# Reading a nanobody interface with MTH_1663

The starting design is a 122-residue nanobody (VHH) that sits against a helix of MTH_1663, an adenylate kinase homolog from Methanothermobacter thermautotrophicus. All structures and outcomes described here are computed predictions that no measurement has verified.

Target sequence: MKGVPRTVAVVGVPGTGKTTVCRILSGMVRHTYINYGELMLRVAGEWNLAETLEDLFKLPMDQQHLIWLEAAHRIRRLDYVLMDLHGLDRSPLGYLISLPVDIISPDIIVILESDPQSILWRRMADSKMRVRESLESLREHMEMLRTSMFVCSAVLGSVVSIVENHDPEEAALDILGIIEAAWAGDTTP

Starting binder sequence: DVQLVESGGGLVQPGGSLRLSCAASGFTFSRYSMGWFRQAPGKEREFIGAIGPNGDSTFYAVSEKGRFTISRDNSKNTLYLQMNSLRPEDTAVYYCAAIRDSDGDGDLKEYWGQGTLVTVSS

Backbone model:
Amino acid sequence: MKGVPRTVAVVGVPGTGKTTVCRILSGMVRHTYINYGELMLRVAGEWNLAETLEDLFKLPMDQQHLIWLEAAHRIRRLDYVLMDLHGLDRSPLGYLISLPVDIISPDIIVILESDPQSILWRRMADSKMRVRESLESLREHMEMLRTSMFVCSAVLGSVVSIVENHDPEEAALDILGIIEAAWAGDTTP
Amino acid sequence: DVQLVESGGGLVQPGGSLRLSCAASGFTFSRYSMGWFRQAPGKEREFIGAIGPNGDSTFYAVSEKGRFTISRDNSKNTLYLQMNSLRPEDTAVYYCAAIRDSDGDGDLKEYWGQGTLVTVSS
Repeated sequence: MKGVPRTVAVVGVPGTGKTTVCRILSGMVRHTYINYGELMLRVAGEWNLAETLEDLFKLPMDQQHLIWLEAAHRIRRLDYVLMDLHGLDRSPLGYLISLPVDIISPDIIVILESDPQSILWRRMADSKMRVRESLESLREHMEMLRTSMFVCSAVLGSVVSIVENHDPEEAALDILGIIEAAWAGDTTP
Repeated sequence: DVQLVESGGGLVQPGGSLRLSCAASGFTFSRYSMGWFRQAPGKEREFIGAIGPNGDSTFYAVSEKGRFTISRDNSKNTLYLQMNSLRPEDTAVYYCAAIRDSDGDGDLKEYWGQGTLVTVSS
């Protein structure tokens, strides 16, 4: 049924290169590219609650949740969507699934991964880096993300694929190949 | 031409100390975060640690256990790695690297040195 249109979620921890890969991929597909965090910031600005992501994440949690839900409803109204989000966030209290499974039903969930040490290194590109995650903590986060997306796929019926980002153009082509294989399987009479 | 040139490698006895340098040219050194990596024979490249552009922020891999210190001198365009209490398992080729998020849009600029060999042996 879902050959065309397709909702594709690309998830990964910060530093995997998701934004770069998704921007490349967006030039190859008909899908509307949505960065979830940027959409949340737009909502927060429209509601006069925050003008920066830093301020957005300082809001009371119930307000953050309402902004998050509104972003999901806007995405649901689109036909072809390539969305870029974490999928699983870490908080002082534990892990939180950030894929809005009760509103959005991705056909494909792509877990974008990189070597954990490369991720830590890429995080150094942000000169304002204040918080340090250990290699062990990062590996745990990546393992929990895989587990969490498998659980989401069991509820949603989504296809889950893992794509390694050694080179952003190759990773984008790998994701394109996954999208096209799902589409080709659906279009044959 | 961008260049990162490591120096200061060599043979050192267990328990010894060594200071590596990485001389940078061809880019604005003070705008880049700098890092040290190593690769032992038959192993994957391992991140040691990194230091922010102005030197006020440092990050170390847990495996270093406080034996290594990263510093930089922006007036000399030089990155340093001080290694103390060296062990045979520290034997590796050591690389410096530079990274910056150009324009803040995730378009990374990344440069690598050629490496310098450190051998820790009796």

Numbering runs sequentially along each chain, rather than by an antibody scheme. Target W121 lies among binder F37, A50, A97 and I99 and forms a hydrogen bond with binder E110. Target M124 meets binder S33, A50 and I99, with S33 also bonding to its backbone.

Around this centre, binder F47 rests on target Q117 and L120, and binder F59 on target L120, R132 and E133. In CDR3, I99 and D101 touch target A125, while L108 touches target R122.

Each variant is compared with the baseline, the best design up to that point.

## 1. E to M at position 110

What effect does E to M at position 110 have on affinity for the target?

Prediction: Affinity decreases. In CDR3, E110 forms a hydrogen bond with target W121, and with methionine the binder has no reliable placement. Methionine is a poor hydrogen-bond acceptor, so losing that bond is a plausible cause.

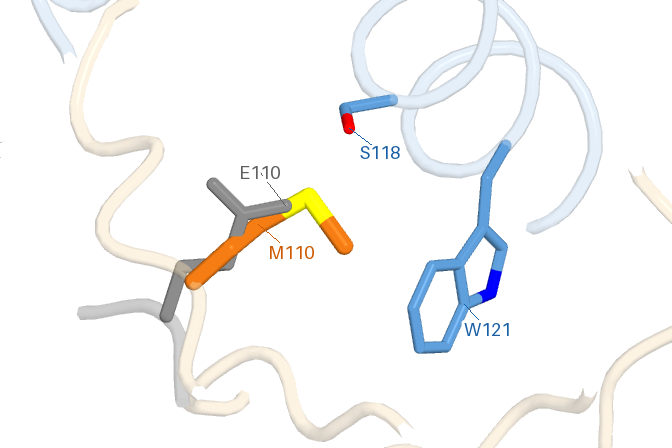
E to M at position 110 near target S118 and W121, with the old binder laid onto the new pose, the old side chain gray, the new one orange and target residues blue. The close-ups each come from a single predicted structure, whose polar contacts are dashed; the discussion ignores those that don't recur across predictions.

## 2. S to N at position 33

In which direction does S to N at position 33 shift affinity?

Prediction: Downward; affinity likely drops. S33 in CDR1 lies against target M124 and bonds to its backbone. The variant cannot be positioned with confidence. Asparagine can also form hydrogen bonds, but its larger amide may not fit where the short hydroxyl does.

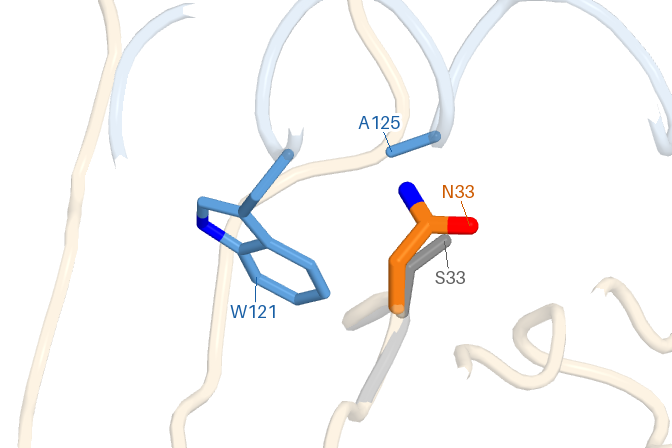
S to N at position 33 near target W121 and A125, with the old binder laid onto the new pose.

## 3. A to L at position 97

Assume A to L at position 97 is introduced. Is binding expected to drop?

Prediction: Yes, it is expected to drop. At the base of CDR3, A97 sets its methyl group against target W121. Leucine leaves the binding arrangement uncertain, which suggests there is little room for extra carbons beside the indole ring.

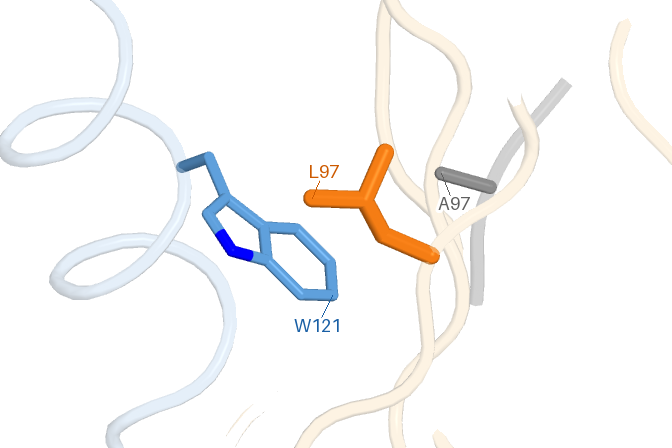
A to L at position 97 beside target W121.

## 4. L to M at position 108

Which binds more strongly, the baseline or the variant with L to M at position 108?

Prediction: The baseline is modelled to bind more strongly. L108 in CDR3 leans on target R122, and no dependable pose emerges with methionine. Branched leucine may cover the arginine's hydrocarbon stem better than a more flexible chain can.

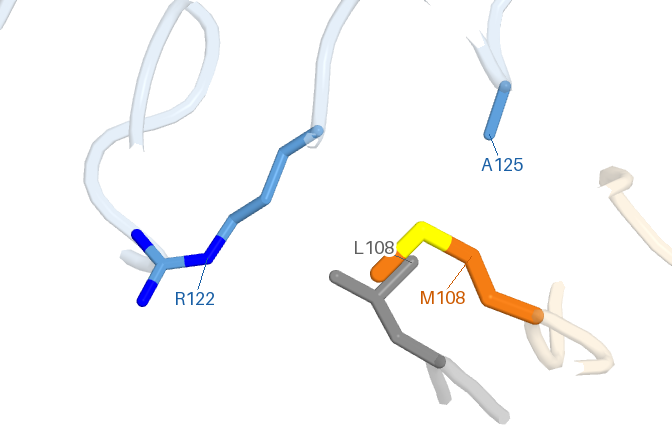
L to M at position 108 near target R122 and A125.

## 5. G to W at position 35

Does G to W at position 35 make the binder hold the target more tightly?

Prediction: No, computed binding is less tight. G35 in CDR1 only grazes target W121, and the tryptophan variant finds no convincing fit. The space left by glycine may be room that the target's own tryptophan needs.

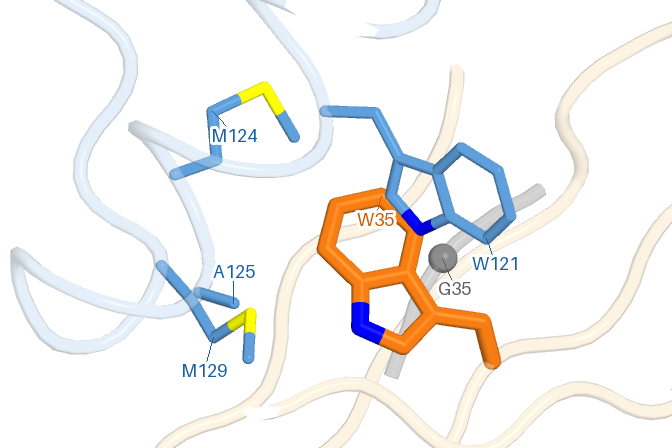
G to W at position 35 with target W121, M124, A125 and M129.

## 6. I to L at position 99

What is the consequence for binding of I to L at position 99?

Prediction: Reduced binding. I99 in CDR3 contacts target W121, M124 and A125, whereas the leucine variant's placement is unresolved. The two side chains are alike in size and hydrophobicity, so shape probably matters: branching farther from the backbone may crowd the target helix.

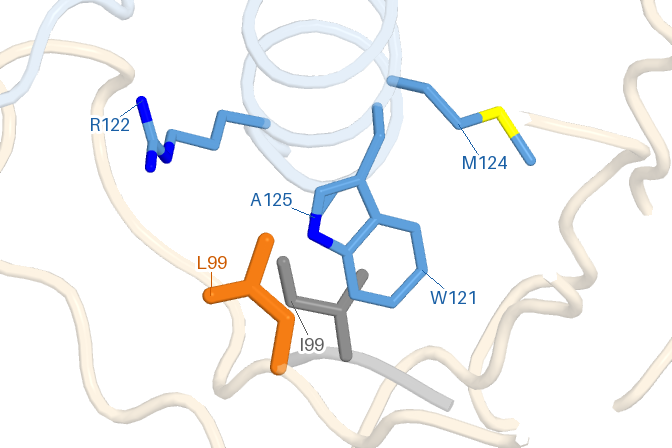
I to L at position 99 with target W121, R122, M124 and A125.

## 7. D to E at position 107

How does D to E at position 107 affect affinity?

Prediction: Affinity increases. The mutation keeps the negative charge and lengthens this CDR3 side chain by one methylene. Neither residue makes a lasting contact with the target in this comparison, so the contacts do not explain the gain. E107 joins the baseline.

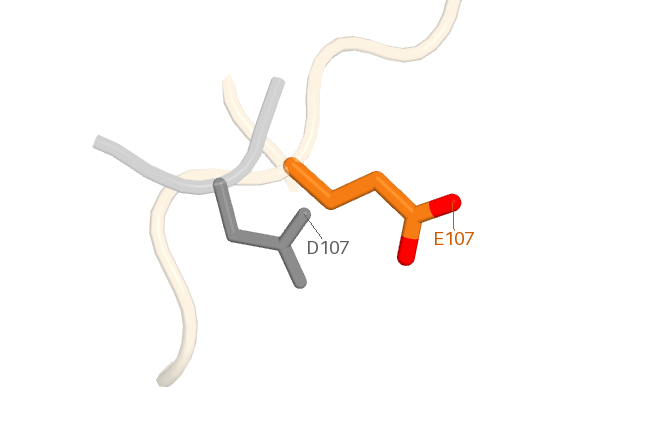
D to E at position 107, with no target residue close enough to be drawn.

## 8. G to R at position 52

Which way does G to R at position 52 move affinity?

Prediction: Upward; affinity likely rises slightly. G52 in CDR2 hardly reaches target M124. Arginine rests on that residue and forms hydrogen bonds to the backbone of target M124, D126 and M129. Its long, donor-rich side chain appears suited to the carbonyls exposed where the helix gives way to a loop.

Meanwhile, binder F59 trades contact with target R132 and S134 for V131. R52 is carried forward with E107.

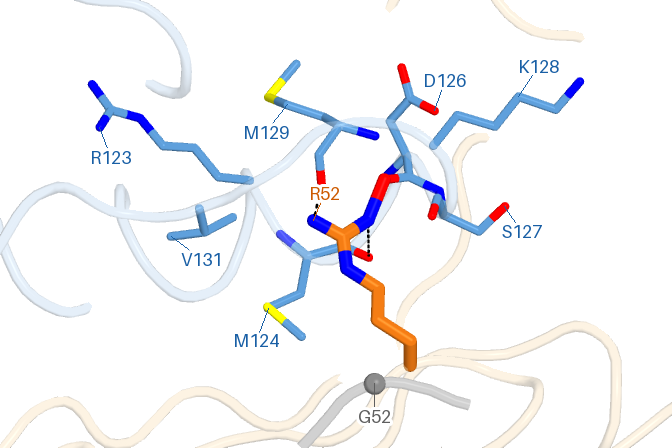
G to R at position 52 among target residues including M124, D126 and M129.

## 9. F to I at position 59

Suppose F to I at position 59 is introduced. Does binding drop?

Prediction: Yes, it is predicted to drop. F59 in CDR2 covers target L120 and V131. Isoleucine keeps both and adds M124, but binder F47 loses target L120 and binder I99 loses target M124. Binder D101 gains a backbone bond with target A125 while nearing the like charge of target D126. The broad aromatic ring may support the surrounding packing better.

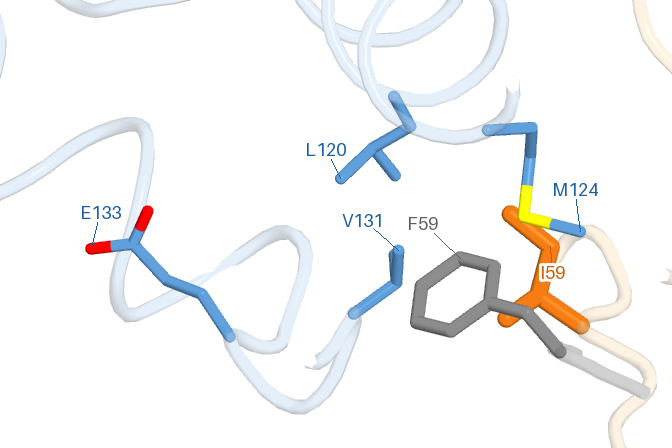
F to I at position 59 with target L120, M124, V131 and E133.

## 10. R to K at position 52

How does R to K at position 52 rank against the baseline in binding strength?

Prediction: They look about equivalent. Lysine keeps the contact with target M124 and the bonds to the backbone of M124, D126 and M129, and also reaches that of R123. Binder F59 picks up target S134. A long, positively charged donor seems to be what matters here. The baseline retains R52.

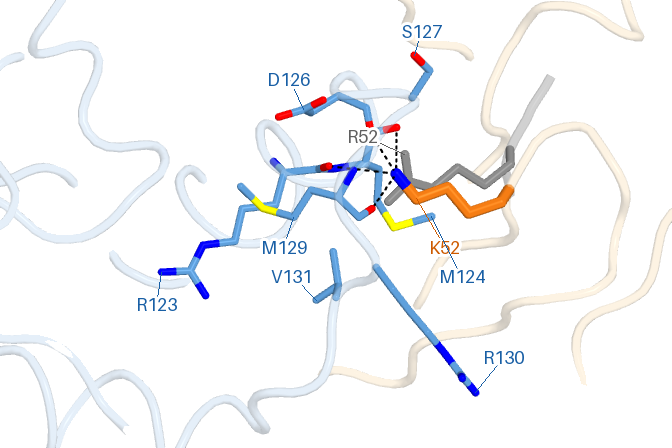
R to K at position 52 among target residues including R123, M124, D126 and M129.

## 11. S to N at position 33

With binder R52 and E107 present, what does S to N at position 33 do to affinity?

Prediction: Affinity decreases. Asparagine touches target M124 and A125 but gives up serine's bond to the M124 backbone. Binder R52 also loses its bonds to target D126 and M129 and approaches the positive charge of target R132.

New contacts from binder F37 to target Q117 and binder R45 to target S118 apparently do not compensate. The larger side chain seems to disturb the neighbouring hydrogen bonds as well as its own.

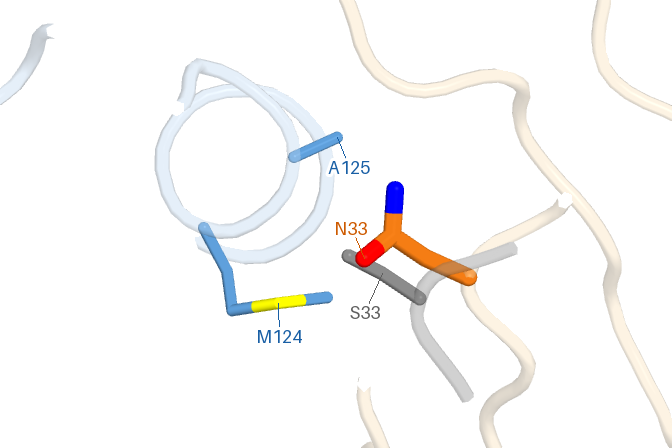
S to N at position 33 beside target M124 and A125.

## 12. R to M at position 100

In which direction does affinity move with R to M at position 100?

Prediction: Downward; affinity likely falls. R100 in CDR3 only brushes target A125, and methionine makes no consistent contact. The binder shifts, and its S33 and A50 lose their hold on target M124, although new contacts include a salt bridge from binder E44 to target R139. R100 may act indirectly by maintaining the shape of CDR3.

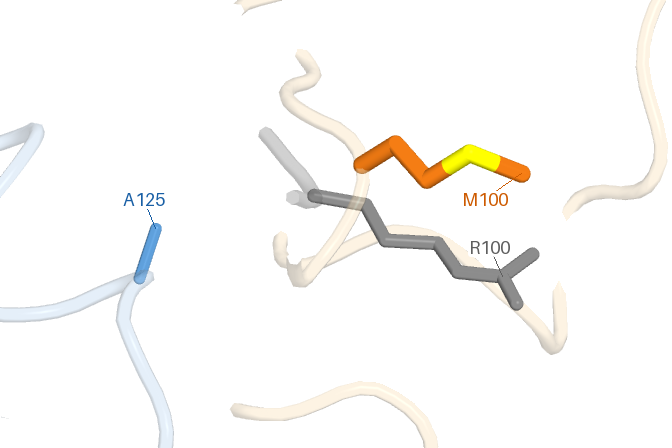
R to M at position 100 near target A125.

## 13. I to G at position 99

If I to G at position 99 is introduced, is binding expected to drop?

Prediction: No, it is expected to rise. In this baseline, I99 lies against target W121, R122, M124 and A125, whereas glycine only skims W121 and A125. Binder D101 gains a salt bridge with target R122 and a backbone-to-backbone bond with target A125. It also nears the negative charge of target D126, and binder S33 stops packing against target M124.

Removing bulk may let CDR3 settle into better polar contacts, a freedom that leucine would not offer. G99 joins R52 and E107 in the baseline.

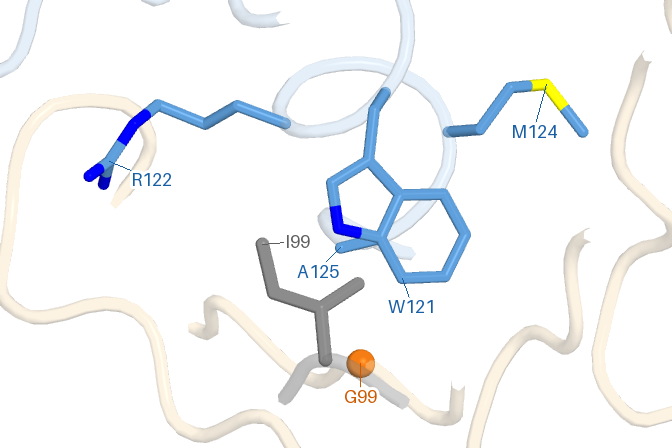
I to G at position 99 with target W121, R122, M124 and A125.

## 14. A to F at position 50

Which is the stronger binder, the baseline or the variant with A to F at position 50?

Prediction: The baseline is computed to be far stronger. A50 in CDR2 fits against target W121 and M124, and phenylalanine leaves no trustworthy pose. As at binder position 97, a larger hydrophobic group probably competes for space the target already fills.

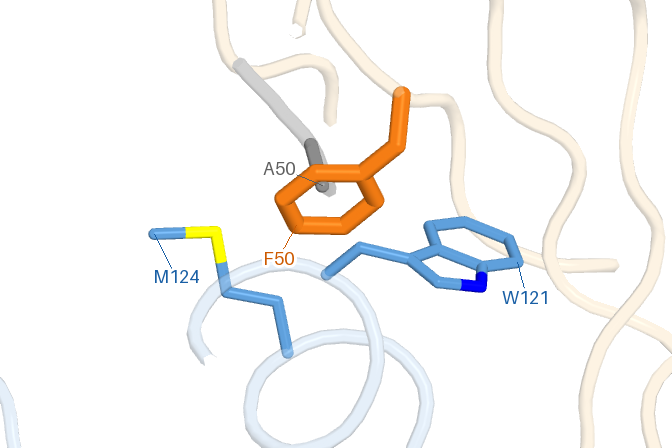
A to F at position 50 beside target W121 and M124.

## 15. R to G at position 52

Does the variant with R to G at position 52 bind more tightly than the baseline?

Prediction: No, it is modelled to bind less tightly. R52 now bonds to the backbone of target R123, M124, D126, S127 and M129, while glycine makes only glancing contact with M124. Binder S33 switches its bonding from target M124 to A125 and R130, and binder D101 loses its salt bridge to target R122 and its backbone bond with A125. The reversal supports the idea that a long donor anchors this region.

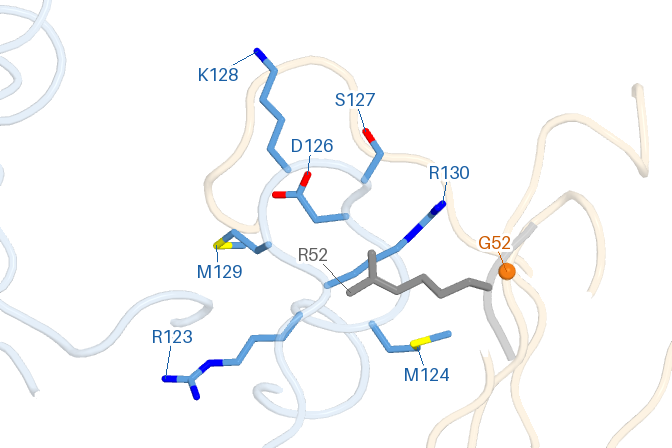
R to G at position 52 among target residues including R123, M124, D126, S127 and M129.

## 16. S to Y at position 33

What does S to Y at position 33 mean for binding?

Prediction: Greatly reduced binding. S33 bonds to the backbone of target M124, and with tyrosine the binder cannot be reliably placed. Tyrosine keeps a hydroxyl but carries it beyond a bulky ring. Together with the asparagine variants, this suggests that the site needs a short side chain.

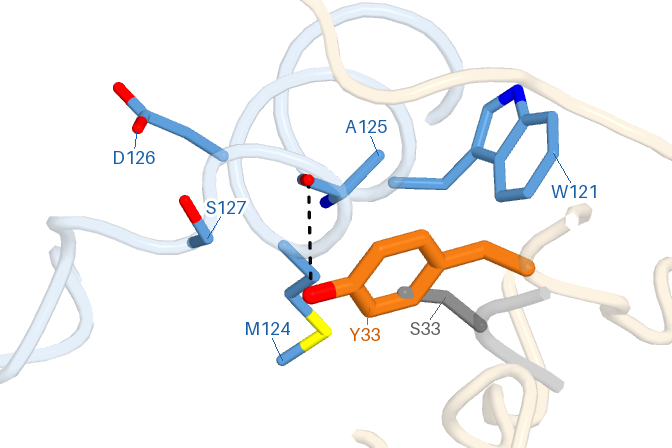
S to Y at position 33 with target W121, M124, A125, D126 and S127.

## 17. A to I at position 98

What effect does A to I at position 98 have on affinity?

Prediction: Affinity decreases sharply. A98 in CDR3 has only marginal contact with target W121, yet isoleucine leaves the complex without a well-defined arrangement. So light a contact does not explain the loss; the added bulk may distort the base of the loop.

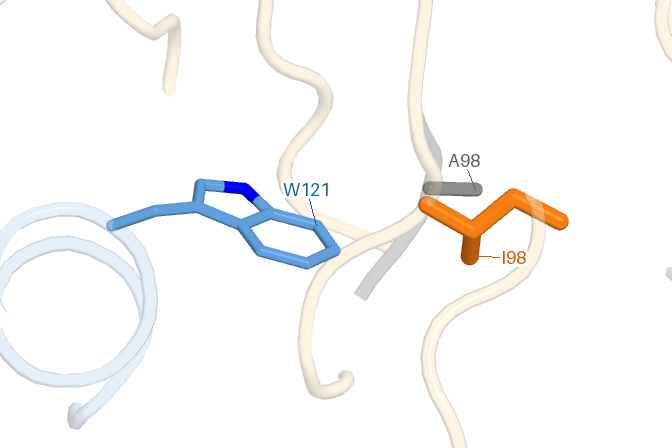
A to I at position 98 near target W121, with the old binder laid onto the new pose.

## 18. I to F at position 51

Which way does I to F at position 51 shift affinity?

Prediction: Downward; affinity likely drops steeply. I51 in CDR2 scarcely meets target M124, and the variant has no credible placement. This position usually faces the nanobody core, so a rigid ring might displace its binder neighbours A50 and R52.

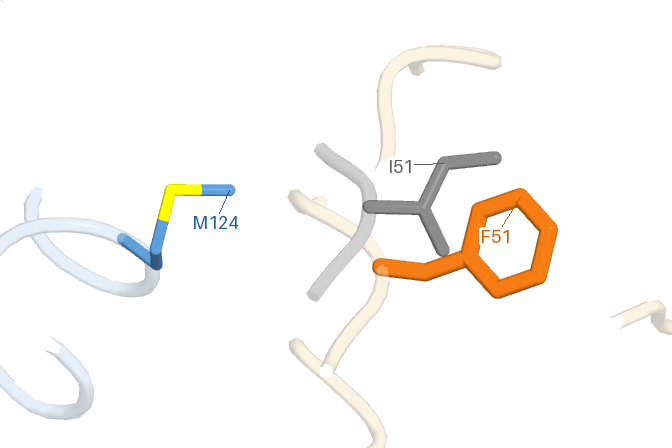
I to F at position 51 near target M124.

## The resulting design

The best design combines G to R at position 52, I to G at position 99 and D to E at position 107. It is predicted to bind far better than the start, with moderate confidence in the modelled interface.

Final binder sequence: DVQLVESGGGLVQPGGSLRLSCAASGFTFSRYSMGWFRQAPGKEREFIGAIRPNGDSTFYAVSEKGRFTISRDNSKNTLYLQMNSLRPEDTAVYYCAAGRDSDGDGELKEYWGQGTLVTVSS

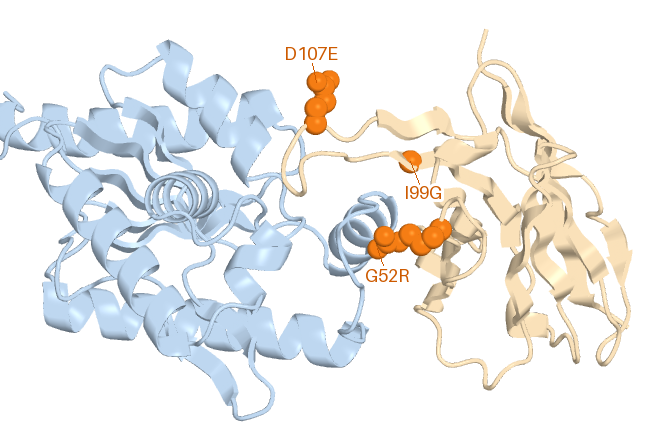
The whole final complex, with the target pale blue, the binder pale orange and side chains that differ from the start as orange spheres.

In this model, CDR3 also reaches a second patch of the target. Binder D105 bonds to the backbone of target G15, T16 and G17 and forms a salt bridge with K18, while binder D103 pairs with target R23. The backbones of binder G106 and E107 bond to target T20. No variant isolates what these contacts contribute.

## What this target wants from a binder

The predictions favor a binder that leaves room for target W121 and M124. Small residues at binder positions 35, 50 and 97 appear to provide it, while aromatic F37, F47 and F59 cover the helix and E110 accepts a hydrogen bond from target W121.

Where the helix ends, they favor hydrogen bonds to the target backbone, from a short serine at binder position 33 and a long arginine or lysine at 52. In CDR3, they favor glycine at 99, which appears to help D101 reach target R122, along with arginine at 100, glutamate at 107 and leucine at 108.

The main thing to avoid is added bulk at binder positions 33, 35, 50, 51, 97 and 98. The predictions also weigh against removing the donor at 52, the ring at 59 or the acceptor at 110.